# Minibinder mutations against a gammaproteobacterial SH3b domain-containing protein

An arginine sits on a loop of the target, an SH3b domain-containing protein from Gammaproteobacteria, beside strands that present tyrosine, methionine and phenylalanine side chains. An 86-residue helical minibinder lays its first helix across these strands and its second along the loop. All structures and outcomes here come from computational prediction and assessment of the interface, and none is measured.

Target sequence: MMVKLKYMKTLLSIALFCSVAPLLHAEDCVKLEEKAEQKEVQIIPRWGMKVIAPTRVYFHSAPSNACKIRDLFMIKTDHITAYSTYDDGQEQWVSIMYFSKRLGDTVQGWSKLKDFEYTGTMSGL

Starting binder sequence: SEERDEIRRKFKSMWRAALRIIMLVQSKLDAAAADPDVPEEDRATPDDLEGKRIAGEIIAVLEPLQERYYTEDDPAFDRFLLELLA

Predicted starting complex, target first:
């Protein structure tokens, strides 16, 4: 009886945790994006930057590692336009717009500022 | 407040729309500059170039308004922005 009850409590706890986590992440990213928009620092005029990281640089739906968009990324030497920053207390995030040749359109999102190098202002377009 | 949130959303929407036009047209110009064999259908048209010019003028108008909005707390200016950006 004691062993069976202990086993059932453990299985129930695991099942509840797994069921809830994905839904909480989605809602958390929407709320986090809304909060980030209230506290972001605008870049006026906009910055041009290029990717300097040696690995893929992913877009995020909000400025958090938990909000990574798995299939949207840039690679070294890709150029972006940055129009705001957000400090999450640990590092700086940048809100960007990027033209994807693969998609034939622009992509928007958040990435870590450290993965880019400033190349100039976009006012000189 | 709800008014300032609406102004923020409208600035963001207009900024993103204008910037998207500029970046799409500029990508066509850059591709053609790099490769003389780019097909005519993939080249920037006169309408594309006019759209880029207009989008640039929109951004030039929005930049000082956005800077004032973020650096000042002025309800009369906020009301003006709501009407302008409607």

Each candidate is a single mutation of the working design, the best-ranked binder up to that point, and is compared with it.

## R16→M

R16→M, in the binder's first helix, ranks worse than the starting design. The arginine hydrogen bonds to target Y83 and Q108 and rests against M97. With methionine, the binder cannot be placed reliably on the target, so there are no new contacts to compare. Losing a polar group here is a possible cause, and R16 stays.

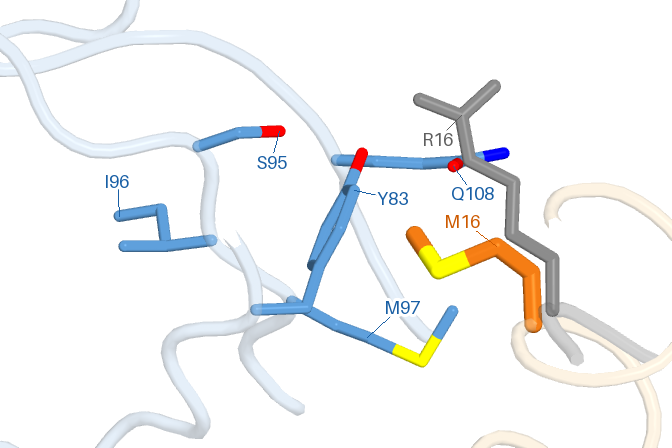
R16→M, with the old side chain in gray, the new one in orange, and target Y83, S95, M97 and Q108 in blue. The close-ups each come from a single predicted structure, whose polar contacts are dashed; some don't hold up in repeat predictions, and the text doesn't count them.

## L19→D

L19→D, one turn further along helix 1, is predicted to strengthen binding greatly. Leucine lies against target R46, T81 and M97. Aspartate keeps the contact with R46, forms a salt bridge to it and hydrogen bonds to target Y83. A spot that looks like a place for a hydrophobic residue thus seems better served by a carboxylate, which can pair with both the arginine's charge and the tyrosine's hydroxyl.

The binder also shifts on the target. Among other changes, its E63 reaches target S123 and the backbone of G124, while its Q66 loses a hydrogen bond to target Q42. D19 enters the working design.

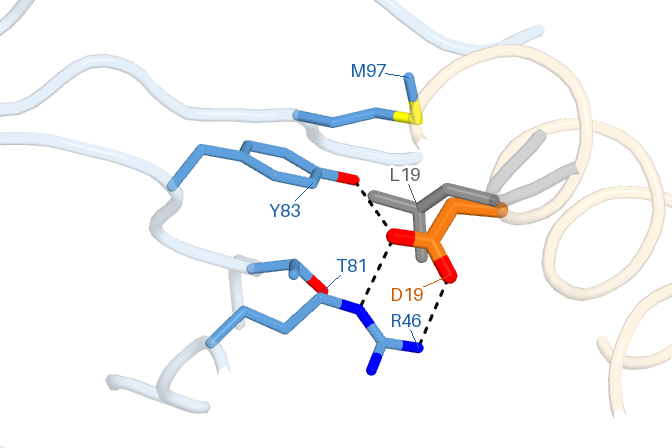
L19→D among target R46, T81, Y83 and M97.

## E72→T

The binder loop mutation E72→T leaves the ranking about the same. Neither side chain makes a lasting contact with the target, which probably explains why removing the charge matters so little. The working design keeps E72.

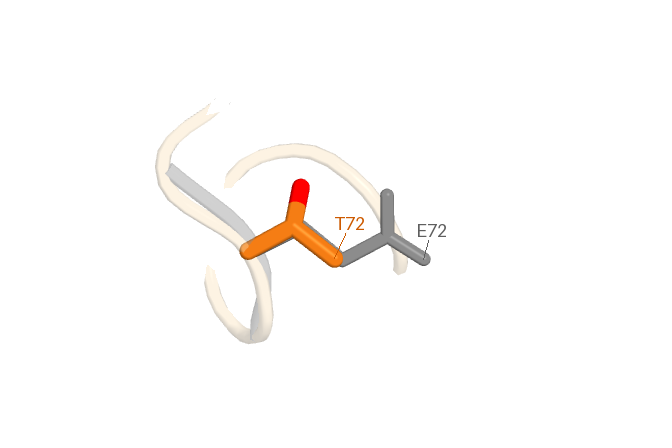
E72→T, with the old binder overlaid on the new pose and no target residue near enough to draw.

## R16→E

With R16→E, a charge reversal on helix 1, predicted affinity decreases. In the working design, the arginine lies against target Y83, M97 and Q108 and hydrogen bonds to S95 and Q108. Glutamate retains only the packing with Y83 and M97. Nearby, binder K12 trades its salt bridges with target E33 and E37 for one with E40. A negative charge may be unwelcome so close to this acidic stretch, and the mutation is set aside.

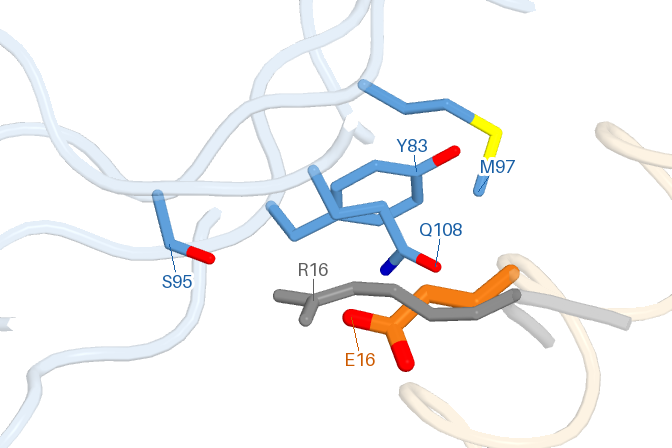
R16→E beside target Y83, S95, M97 and Q108.

## L24→Y

L24→Y underperforms in silico. Leucine, in the later part of helix 1, nestles against target F99 and D105, whereas tyrosine only grazes F99 and G104. The larger, more rigid ring apparently fits this spot less well than a branched aliphatic side chain. L24 remains.

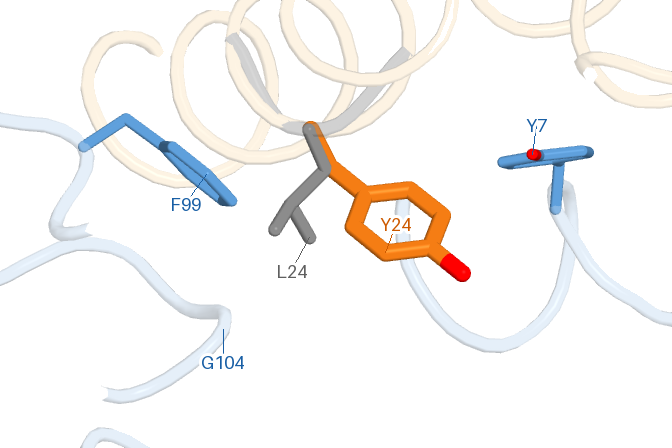
L24→Y near target Y7, F99 and G104, with the old binder overlaid on the new pose.

## D19→A

D19→A on helix 1 is computed to be strongly unfavorable. Alanine can form neither the salt bridge to target R46 nor the hydrogen bond to Y83, and the prediction settles on no dependable binding arrangement. Together with the leucine comparison, this suggests that aspartate helps through its carboxylate, beyond simply being smaller. D19 is retained.

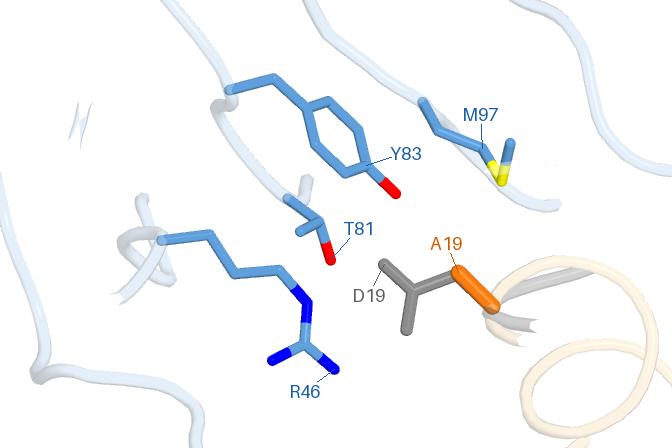
D19→A overlaid on the earlier design's pose, with target R46, T81, Y83 and M97.

## Y70→V

Y70→V, at the end of helix 2, ranks better. Tyrosine leans on Q42 and I44 of the target loop, while valine only brushes I44. Elsewhere, binder R8 and K12 form salt bridges with target E40, K12 lets go of E33 and E37, and binder R16 loses its hydrogen bond to target S95.

These mixed changes do not clearly explain the gain, although a smaller side chain may let the binder settle more easily against the loop. V70 joins D19 in the working design.

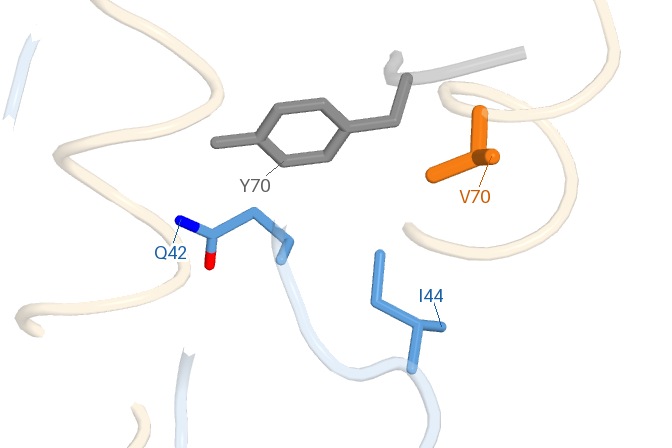
Y70→V next to target Q42 and I44.

## S27→A

Predicted affinity is essentially unchanged by S27→A on helix 1. Both residues sit against target F99, so the serine hydroxyl appears dispensable. Binder R20 gains a hydrogen bond to target T106 with no evident benefit, and S27 stays.

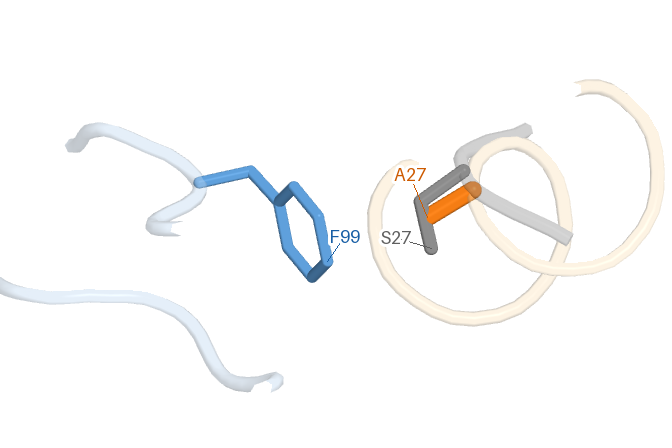
S27→A against target F99.

## P46→D

P46→D, early in the binder's second helix, ranks level with the working design. Neither proline nor aspartate engages the target consistently, so the added charge has no steady partner across the interface. The mutation is not carried forward.

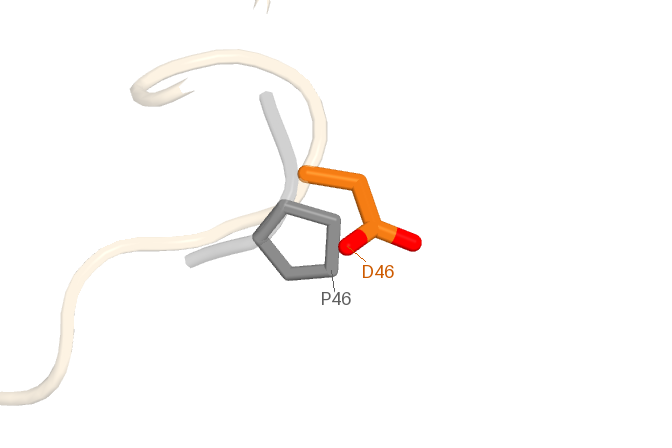
P46→D, with no target residue close enough to be shown.

## M23→L

M23→L is computed to be neutral. Methionine extends from helix 1 onto target M97, F99 and T106. Leucine still covers M97 and T106 but misses F99, and that much hydrophobic packing seems to suffice. The working design keeps M23.

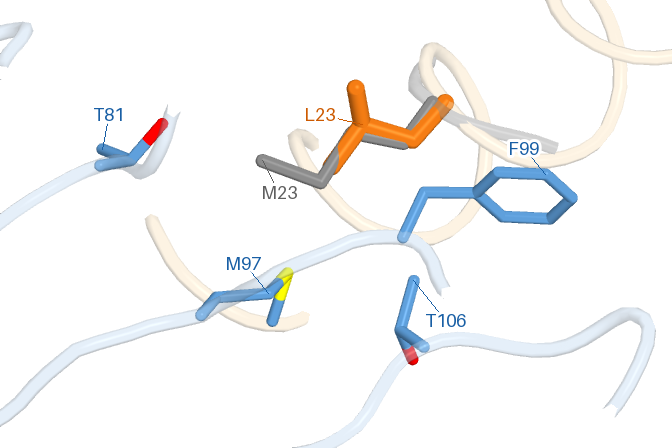
M23→L among target T81, M97, F99 and T106.

## L24→I

L24→I on helix 1 makes no appreciable difference to predicted binding. The binder shifts, yet isoleucine meets target F99 and D105 just as leucine does. Set beside the tyrosine result, this points to a preference for a medium-sized aliphatic residue, with some freedom in where it branches. L24 stays in place.

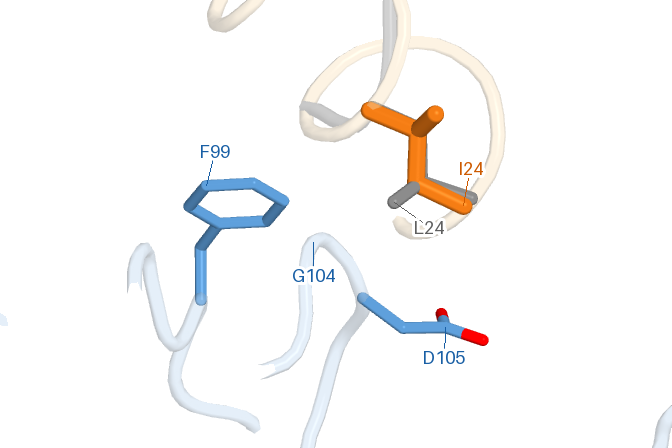
L24→I with target F99, G104 and D105, the old binder superimposed on the new pose.

## Q66→F

The helix 2 candidate Q66→F performs about as well in silico as the working design. Glutamine touches target I44, and phenylalanine spans both Q42 and I44. Binder K12 regains its salt bridge to target E37 and binder R16 its hydrogen bond to S95, but binder R8 loses hold of target E40 and Q42. The gains and losses may cancel, and Q66 is kept.

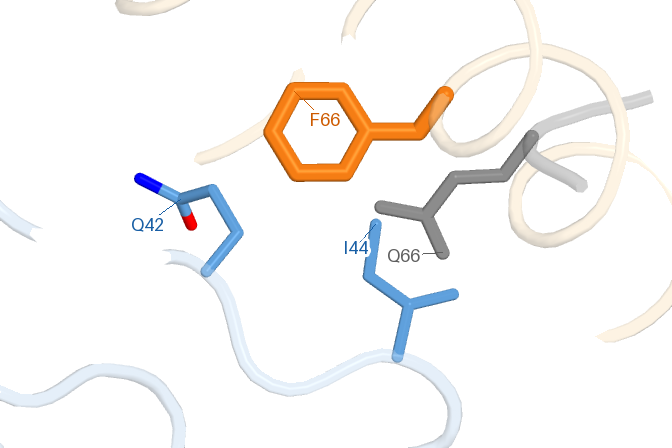
Q66→F alongside target Q42 and I44.

## F77→L

F77→L, in helix 3, is predicted to weaken binding. Neither residue has a persistent contact with the target, and the one change at the interface is that binder R20 comes away from target M97. Direct contacts therefore explain little. The phenylalanine may help hold the binder's own helices in position, and it remains in the working design.

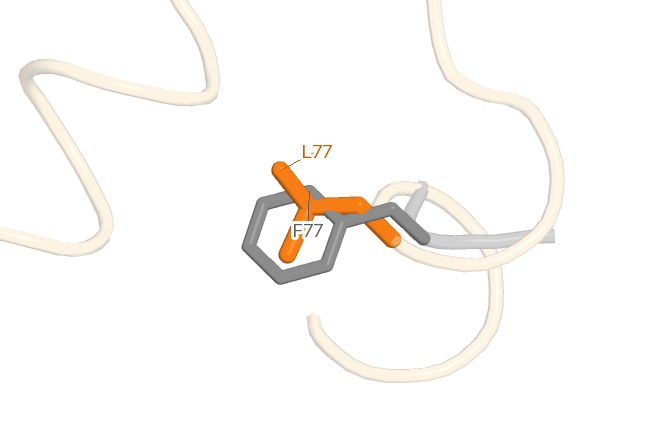
F77→L, with the old binder superimposed on the new pose and no target residue within drawing range.

## R16→T

R16→T on helix 1 ranks about the same as the working design. Arginine at this stage lies on target Y83 and M97 and hydrogen bonds to Q108. Threonine touches the same residues without that bond, so neither the positive charge nor the long reach appears essential.

A small, neutral polar residue may be tolerated where methionine and glutamate are not, though each is tested in a different working design. R16 is retained.

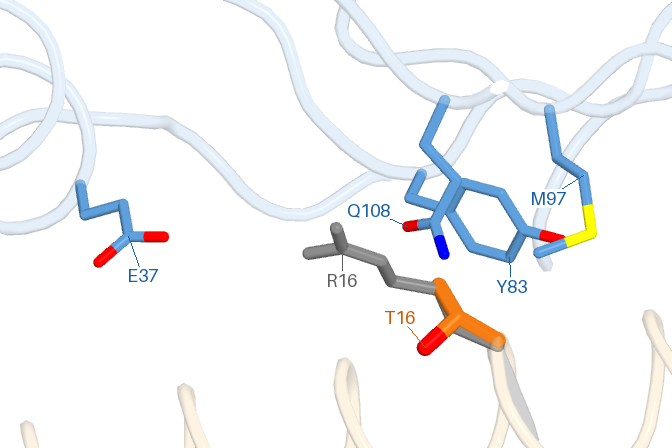
R16→T with target E37, Y83, M97 and Q108.

## W15→I

Predicted affinity increases with W15→I on helix 1. Tryptophan lies against target R46 and Y83, while isoleucine contacts only Y83. Earlier in the helix, binder R8 and K12 leave target E40, with R8 forming a salt bridge to E37 and K12 one to E33.

Removing the bulky ring may give target R46 more room beside binder D19, or let the helix line up better with the target's glutamates. The contacts do not distinguish these possibilities. I15 is carried forward with D19 and V70.

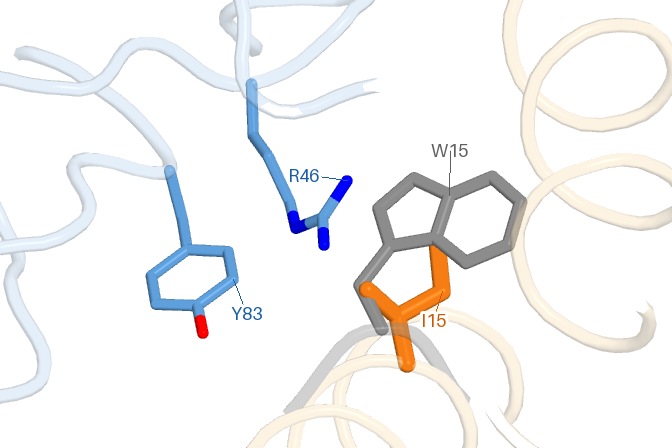
W15→I beside target R46 and Y83.

## I59→K

I59→K, in helix 2, ranks far worse. Isoleucine offers a nonpolar surface for target R46 to rest on, whereas lysine brings a positive charge close to that arginine, making repulsion the likely cause. The disturbance reaches helix 1, where binder R8 loses its salt bridge to target E37 and binder I15 parts from target Y83. I59 stays.

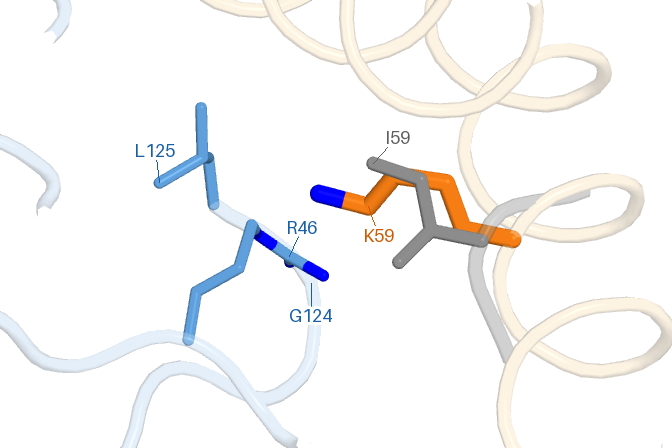
I59→K near target R46, G124 and L125.

## I59→V

With I59→V at the same helix 2 position, predicted affinity holds steady. Valine is one carbon smaller but still supports target R46, and the only loss elsewhere is the packing of binder R8 against target E37. Either branched, uncharged side chain seems adequate, and the working design keeps I59.

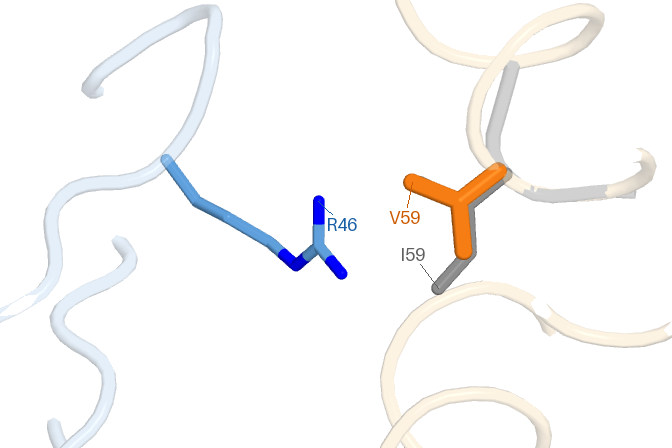
I59→V against target R46.

## The design with W15→I, L19→D and Y70→V

The best design overall combines W15→I, L19→D and Y70→V. It ranks far better than the start, and its interface is predicted with confidence.

Final binder sequence: SEERDEIRRKFKSMIRAADRIIMLVQSKLDAAAADPDVPEEDRATPDDLEGKRIAGEIIAVLEPLQERYVTEDDPAFDRFLLELLA

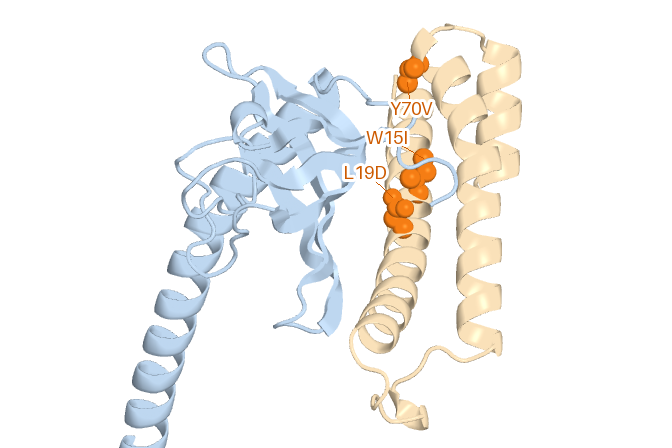
The whole final complex, with the target in pale blue, the binder in pale orange and the side chains that differ from the start as orange spheres.

## What this target wants from a binder

Above all, the predictions favor a binder that complements target R46. That means aspartate at binder position 19, pairing with the arginine and hydrogen bonding to target Y83, and a branched nonpolar residue such as isoleucine or valine at 59. In the final model, binder E63 also engages R46 through a salt bridge and a hydrogen bond to its backbone, although no candidate tests that position.

Along the target's strands, the predictions favor methionine or leucine at binder position 23, over M97 and T106, and leucine or isoleucine at 24, against F99. A small residue, serine or alanine, serves at 27, and arginine or threonine at 16. Binder R8, K12 and R20, also untested, supply positive partners for target E33, E37 and D105. At binder positions 15 and 70, compact branched side chains rank above the large aromatics they replace.

The choices computed to be most costly are leucine or alanine in place of aspartate at 19 and a positive charge at 59. The predictions also argue against methionine or glutamate at 16, tyrosine at 24, and trimming binder F77 to leucine, even though that residue has no steady contact with the target.